A protein surface built from β-strands and their loops poses a mixed chemical problem. Nonpolar side chains gain from being covered, while polar and charged groups need new partners for any water they lose. Such a site was the task for a 94-residue minibinder aimed at a 4'-phosphopantetheinyl transferase superfamily protein from Mesorhizobium. Every structure and binding outcome here was computed, not measured.

Target sequence: MPARDIEVSQSHSHDWSAVAVSAVGLIGIDIERWHPLANYRQLARHIMTDREVRMFEDIPRELSARKFLELWTRKEAVLKCVGHGLQQDPLTLHTGWDEQAVQFGGLHYYLHALPIRGELIGHVASHHPRKIIMRTLPSQFDVQLGQPDTT

Starting binder: MIYVYLPGKEKSPVYQVEDPDDPDSVYLVMLIYYEDKNQLTVVVAKIDKKTGEVENYQFRMSEEDVEKFRKAVEKNGDGVEEIIKKVLREIRRR

In silico complex, binder last:
């Protein structure tokens, strides 16, 4: 039987995956691998509020792909934290790029940028501010069957 | 605290498992399959439900267990459950 006070959220982008775990309430995670898209500004109208679109239009073009994915992962993380019982339309959710706390459906959500370098962008959302502990899972090529690694 | 596991560039099926003999613990079992090397690593996060403390365990699985995993992915066989039971038995010996 699943433990109701342990929450798990998972996200995949291309060949990357992330698993977020909390013993202290609902969470949502989203990651995206950076990739060039020619039409981020056209896509913005499908996911950004009117205010977000205006802010996005002021962003230099060379930053637009990354800024789009930053916003997208923020929205997706919140929507995953909301769960399946509510309408999940990103056009009705304002996150912006800098706000640590946002409101949706009368509730507060807190966003935490994942400290990932390189090609990944990601966020975790929760109902309270939380410290994030990251673990990049190691590859063990020289360890034989079943031996524990406590590092 | 929120723990985030980033298994790199490989698929990572996740299973949540409880132990009837230890009702204060829950185990998250992450199976990380490296296709290019045909290798399976299993990571277990043992979570104390009362304190939120997490213990991490890691296993490199044998070629026999990798084959069980591959067959289970194709046909919903018992291979994944057997692998999970095997690693949880090893953790309990501790």
């Amino acid at each position: 039987m699943p433990a109701r006070d342990i929450e798990v959220s998972q996200s995949h982008s291309h060949d990357w995956s992330a698993v977020a775990v909390s013993a202290v309430g609902l969470i949502g995670i989203d990651i995206e691998r950076w990739h060039p898209l020619a039409n981020y500004r056209q896509l913005a109208r499908h996911i950004m509020t009117d205010r977000e679109v205006r802010m996005f239009e002021d962003i230099p073009r060379e930053l637009s792909a990354r800024k789009f994915l930053e916003l997208w992962t923020r929205k997706e993380a919140v929507l995953k934290c909301v769960g399946h019982g509510l309408q999940q339309d990103p056009l009705t959710l304002h996150t912006g790029w800098d706000e640590q706390a946002v409101q949706f459906g009368g509730l507060h959500y807190y966003l935490h940028a994942l400290p990932i370098r390189g090609e990944l962008i990601g966020h975790v959302a929760s109902h309270h501010p939380r410290k994030i502990i990251m673990r990049t899972l190691p590859s063990q090529f020289d360890v034989q069957l079943g031996q524990p690694d406590t590092t | 605290m929120i723990y985030v596991y980033l298994p790199g560039k490989e698929k990572s099926p996740v299973y949540q498992v409880e132990d009837p003999d230890d009702p204060d613990s829950v185990y998250l079992v992450m199976l990380i399959y490296y296709e290019d090397k045909n290798q399976l690593t299993v990571v277990v996060a043992k979570i104390d439900k009362k304190t939120g403390e997490v213990e991490n365990y890691q296993f490199r699985m044998s070629e026999e267990d990798v084959e069980k995993f591959r067959k289970a992915v194709e046909k919903n066989g018992d291979g994944v459950e057997e692998i999970i039971k095997k690693v949880l038995r090893e953790i309990r010996r501790r």

Each step made one or more swaps in the parent, the best design up to that point.

## Step 1: Val14

Binder Val14, in strand 2, was changed to Met. The parent had no reliably placed complex from which to read contacts. Predicted affinity fell, and Val stayed. The variant could not be placed either, leaving the drop unexplained.

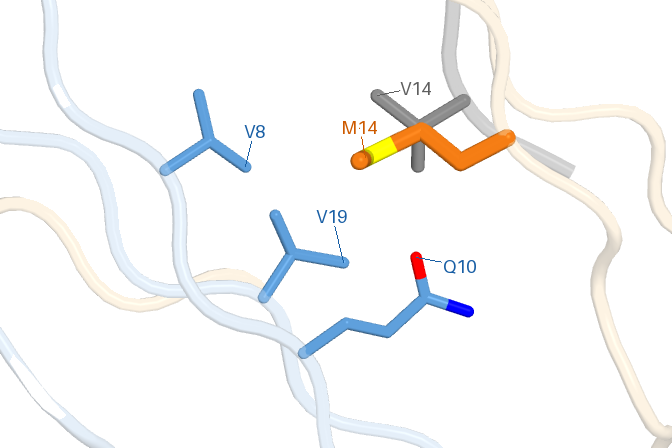
Val14 to Met, with the old side chain gray, the new one orange, and target Val8, Gln10 and Val19 blue. Throughout, dashed lines are the polar contacts of just the one model drawn; the discussion ignores those that don't recur across predictions.

## Step 2: Ser12

In the same unplaced parent, loop residue Ser12 became Thr. The swap was computed to be favorable and was kept. The binder now had a defined position, with Thr12 hydrogen-bonded to target Ser17. Thr retains a hydroxyl and adds branching that may have steadied the loop.

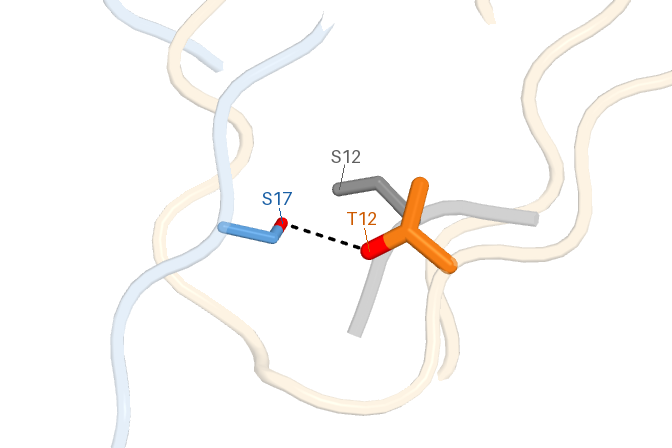
Ser12 to Thr, beside target Ser17.

## Step 3: Tyr5, Leu28 and Lys86

This step combined Tyr5 to Trp, Leu28 to Asp and Lys86 to Pro. Tyr5, in strand 1, paired its backbone with target Val19 and lay against Val21, Arg135 and Leu137. Leu28, in strand 3, touched target Val8 and Val21, while Lys86, in helix 2, had no lasting contact.

Predicted affinity fell sharply, and the parent stood. No dependable binding mode remained. A bulkier ring, a charge against valines or a proline in a helix could each have been responsible.

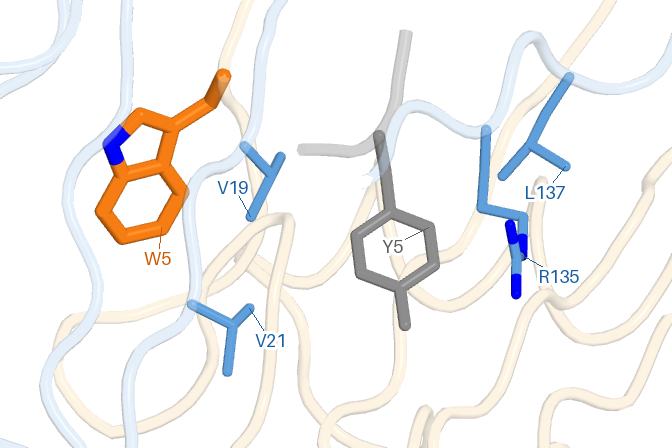
Tyr5 to Trp, overlaid on the parent's pose, with target Val19, Val21, Arg135 and Leu137.

## Step 4: Val4 and Gly8

Val4 to Gln was paired with Gly8 to Asn. Val4, in strand 1, sat among target Ala20, Ile29, Leu114, Ile132 and Met134, with backbone bonds to Ile133 and Arg135. Loop residue Gly8 only grazed target Asp15, Trp16, Ser17 and Leu137.

The variant badly underperformed in silico and was dropped. Its placement became uncertain. Burying an amide in a nonpolar pocket was a plausible cause, though the loop may also have needed glycine's flexibility.

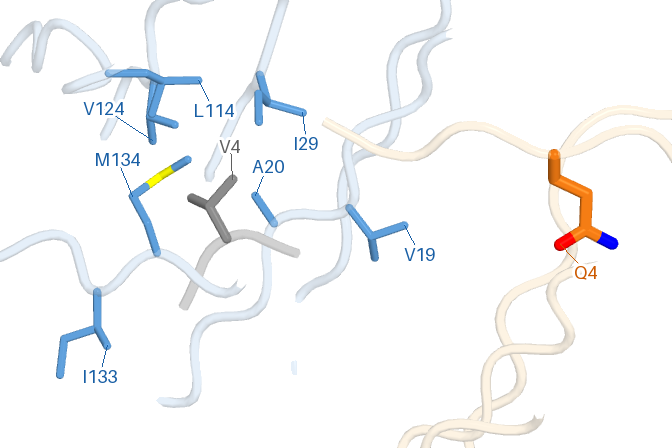
Val4 to Gln, overlaid on the parent's pose, among target Ala20, Ile29, Leu114 and Met134.

## Step 5: Met1, Tyr3 and Pro7

The swaps were Met1 to Ser at the terminus, and Tyr3 to Asn and Pro7 to Tyr in strand 1. Met1 and Tyr3 rested on target Ile133, and Tyr3 paired with the backbone of target Val21. Pro7 brushed target Ser17, Ala18, Leu137 and Pro138.

Predicted affinity rose greatly, and all three were carried forward. Ser1 added a backbone hydrogen bond to target Arg130, and Asn3 kept the Val21 pairing. Tyr7 bonded backbone to backbone with target Ser17 and packed against Ser17, Val19 and Leu137. Nearby, binder Leu6 reached target Leu120 and binder Lys9 paired with target Asp15. Proline lacks a backbone NH, so replacing it may have extended the strand pairing, but no swap was tested alone.

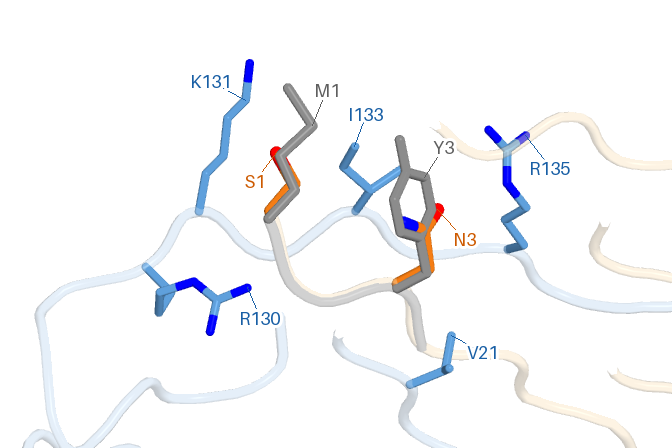
Tyr3 to Asn and Met1 to Ser, with target Val21, Arg130, Ile133 and Arg135.

## Step 6: Leu6, Tyr7 and Glu10

Leu6 to Glu came with Tyr7 to Leu and Glu10 to Arg. Leu6, in strand 1, contacted target Trp16, Leu120 and Met134 and made backbone bonds with Arg135 and Leu137. Tyr7 held the contacts just described, and loop residue Glu10 skimmed target His12 and His14 through Ser17.

The combination was computed to be strongly unfavorable and was discarded. It gave no trustworthy complex, perhaps because Glu6 brought a charge into nonpolar surroundings, although the other swaps may have contributed.

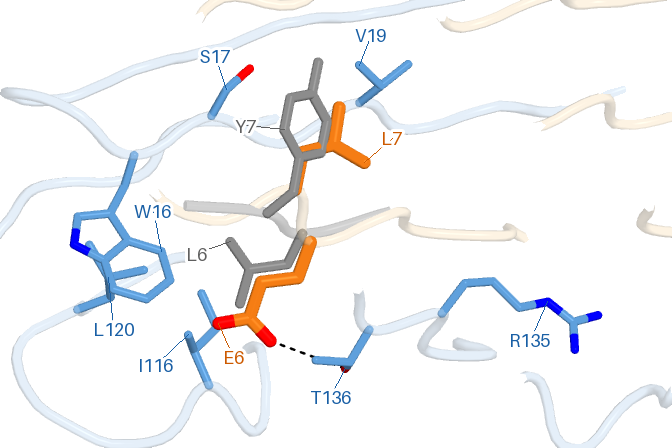
Leu6 to Glu and Tyr7 to Leu, with target Trp16, Ser17, Val19 and Leu120.

## Step 7: Lys9

Loop residue Lys9, whose backbone bonded to target Asp15 and Ser17, became Ile. The variant underperformed the parent in silico, so Lys remained. Ile made the same bonds, and the contacts did not explain the loss.

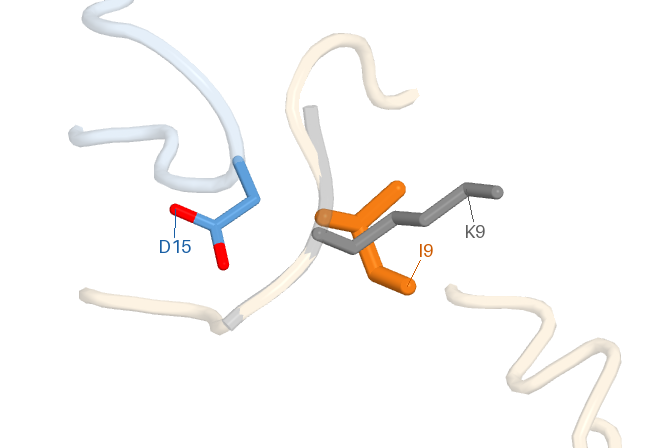
Lys9 to Ile, near target Asp15.

## Step 8: Tyr5

Tyr5 to Glu replaced a residue that paired with target Val19 and leaned on Arg135 and Leu137. Predicted affinity fell steeply, and Tyr was retained. The binder no longer settled reliably on the target. A possible salt bridge to Arg135 apparently could not make up for the ring's packing, and Glu also favors strands less than Tyr does.

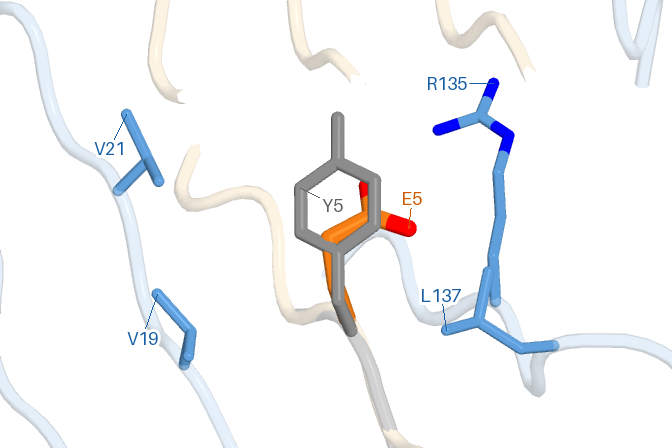
Tyr5 to Glu, with target Val19, Val21, Arg135 and Leu137.

## Step 9: Ile2

Ile2 to Val shortened a strand 1 residue that touched target Ile27, Val124, Arg130 and Ile132 and paired with Lys131 and Ile133. Predicted affinity was essentially unchanged, and the parent stayed. Val kept all of these except Val124, while binder Gln58 lost its bond to target Ser139. The smaller branched side chain seemed to fill the site adequately.

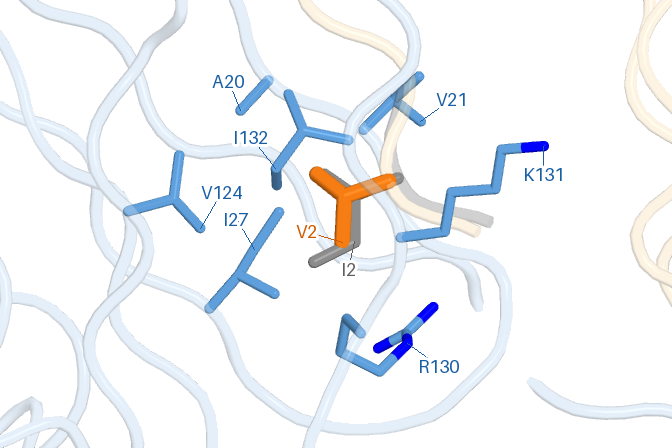
Ile2 to Val, with target Ile27, Val124, Arg130 and Ile132.

## Step 10: Asn56

In strand 5, Asn56 lay against target Arg135 and was lengthened to Gln. This was computed to be unfavorable and was not kept. Gln made only glancing contact with target Arg135, Leu137 and Asp149. Binder Leu6, Met30 and Gln58 each lost an interaction too, suggesting that the extra length disturbed the wider fit.

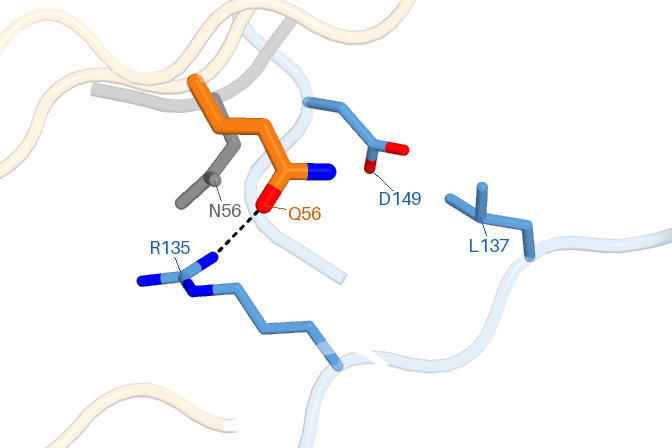
Asn56 to Gln, with target Arg135, Leu137 and Asp149.

## Step 11: Gln58

Gln58, also in strand 5, hydrogen-bonded to target Ser139 and was changed to Glu. The variant outperformed in silico and became the parent. Glu packed against target Pro138 and Ser139 and bonded to both the side chain and backbone of the serine. A carboxylate can accept from a hydroxyl and an NH at once, which probably suited this loop.

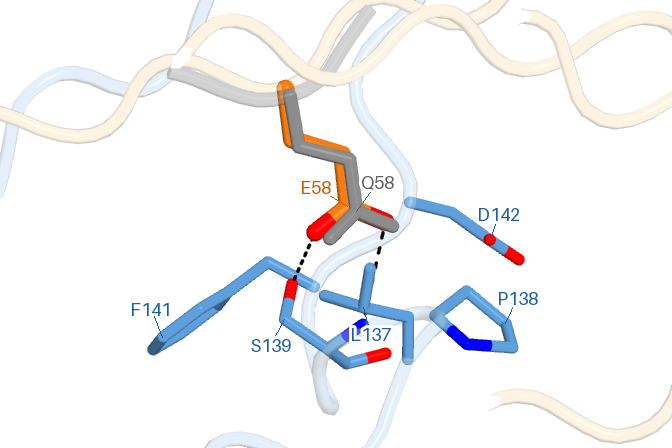
Gln58 to Glu, with target Pro138, Ser139 and Asp142.

## Step 12: Leu6, Tyr7 and Glu58

Leu6 to Ser, Tyr7 to Asn and Glu58 to Asn were made together. Leu6 had covered target Trp16, Leu120 and Met134; Tyr7, target Ser17, Val19 and Leu137; and Glu58, target Pro138 and Ser139.

Predicted affinity fell a long way, and none was kept. Backbone pairing survived, but Ser6 packed only against target Ala18, Asn7 lost target Val19, and Asn58 lost the bonds to target Ser139. Strand pairing alone seemed insufficient, though the cost could not be assigned to one swap.

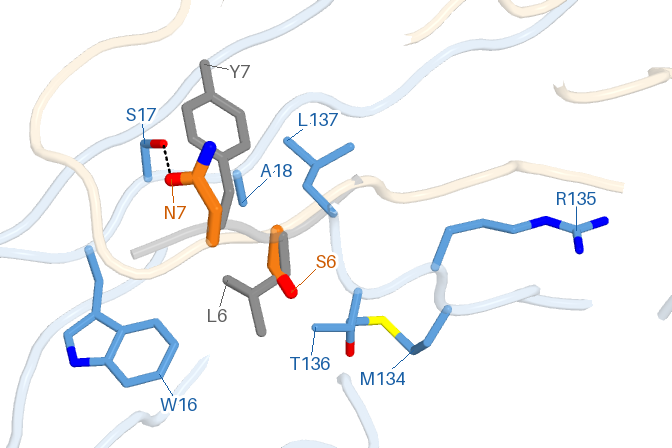
Leu6 to Ser and Tyr7 to Asn, with target Trp16, Ser17, Ala18 and Leu137.

## Step 13: Lys9 again

Lys9, still bonded through its backbone to target Asp15 and Ser17, became Val. Predicted affinity rose, and Val was adopted. Those bonds persisted, while binder Val4 gained contact with target Leu114 and binder Met30 with target Val19. Branching or hydrophobicity alone could not explain this, since Ile had underperformed. Valine's smaller size or the changed parent may have mattered.

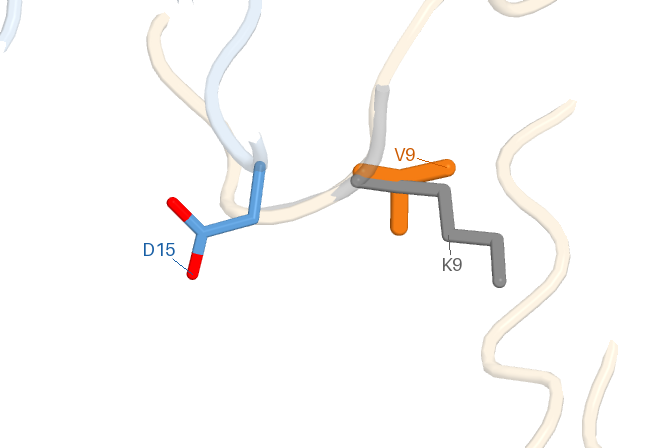
Lys9 to Val, near target Asp15.

## Step 14: Lys50

Lys50 to Gln altered a loop residue with no persistent target contact. The swap was computed to be about neutral and was left out. Gln only brushed target Arg4, consistent with a peripheral position.

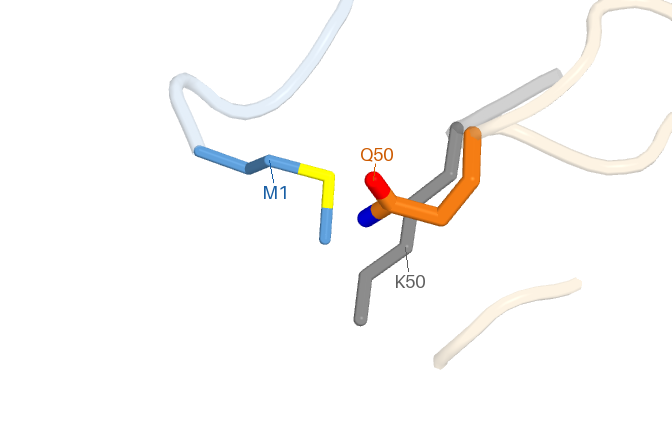
Lys50 to Gln, with target Met1.

## Step 15: Leu6

Leu6, still against target Trp16, Leu120 and Met134, became Thr. The variant roughly matched the parent in silico, so Leu stayed. Thr gave up that packing but kept the backbone pairing, touched target Ala18 and hydrogen-bonded to Thr136. The new bond and threonine's preference for strands may have offset the loss.

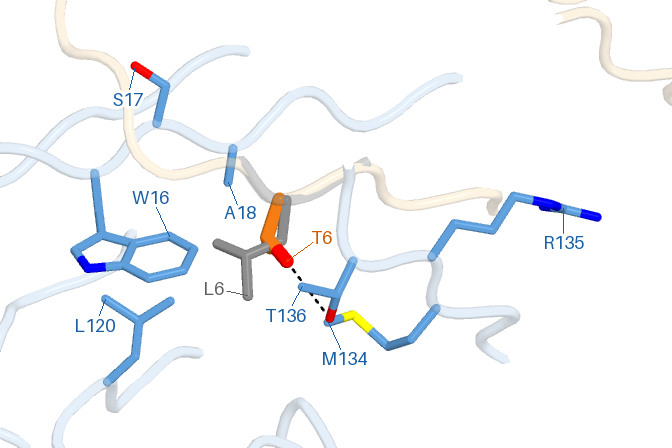
Leu6 to Thr, with target Trp16, Ala18, Leu120, Met134 and Thr136.

## Step 16: Tyr7 and Val54

Tyr7 to Ala was combined with Val54 to Met. Tyr7 contacted target Ser17, Val19 and Leu137, whereas Val54, in strand 5, had no regular partner on the target.

The pair outperformed the parent in silico and was kept. Ala7 lost the ring's packing but preserved the backbone bond to target Ser17. Met54 reached target Val21 and Ser22, and binder Tyr5 gained packing against target Val19 and Val21. Methionine's reach, room freed for Tyr5, or both could explain the gain.

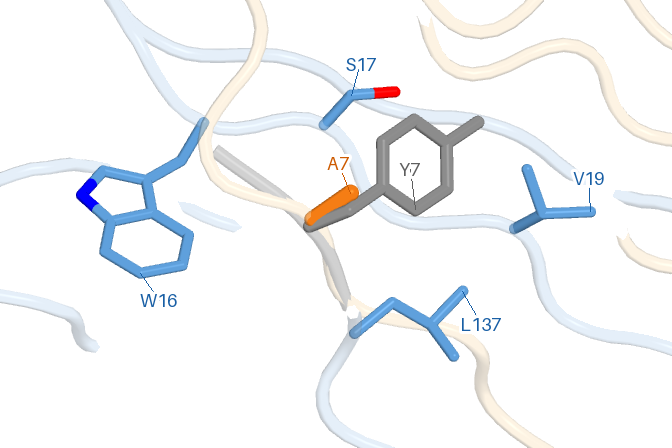
Tyr7 to Ala, with target Trp16, Ser17, Val19 and Leu137.

## The design and its interface

The best design overall carried Ser1, Asn3, Ala7, Val9, Thr12, Met54 and Glu58, and it far outperformed the starting binder in silico.

Final binder: SINVYLAGVEKTPVYQVEDPDDPDSVYLVMLIYYEDKNQLTVVVAKIDKKTGEMENYEFRMSEEDVEKFRKAVEKNGDGVEEIIKKVLREIRRR

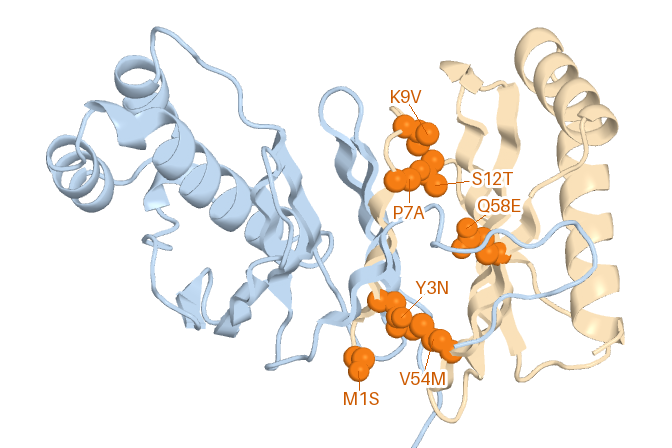
The final complex, with the target pale blue, the binder pale orange and side chains that differ from the start as orange spheres.

The predictions favored a binder strand, residues 2 to 7, paired with target Ser17 to Val21 on one side and Lys131 to Leu137 on the other. Along it they favored Ile or Val at position 2, nonpolar Val in the pocket at 4, Tyr at 5, and Leu or a hydrogen-bonding Thr at 6. Position 7 appeared to need a backbone NH more than a large side chain.

Beyond that strand, the models preferred Val at 9, Thr at 12 beside target Ser17, the shorter amide Asn at 56, and a carboxylate at 58 facing target Ser139. Binder Leu28 and Met54 supplied nonpolar cover around target Val21.

The predictions argued against Glu at 5, Ile at 9, Gln at 56 and, in the unplaced starting design, Met at 14. Polar or charged replacements at 4 and 28, and Glu or Ser at 6, also looked best avoided, although that evidence came only from combined swaps.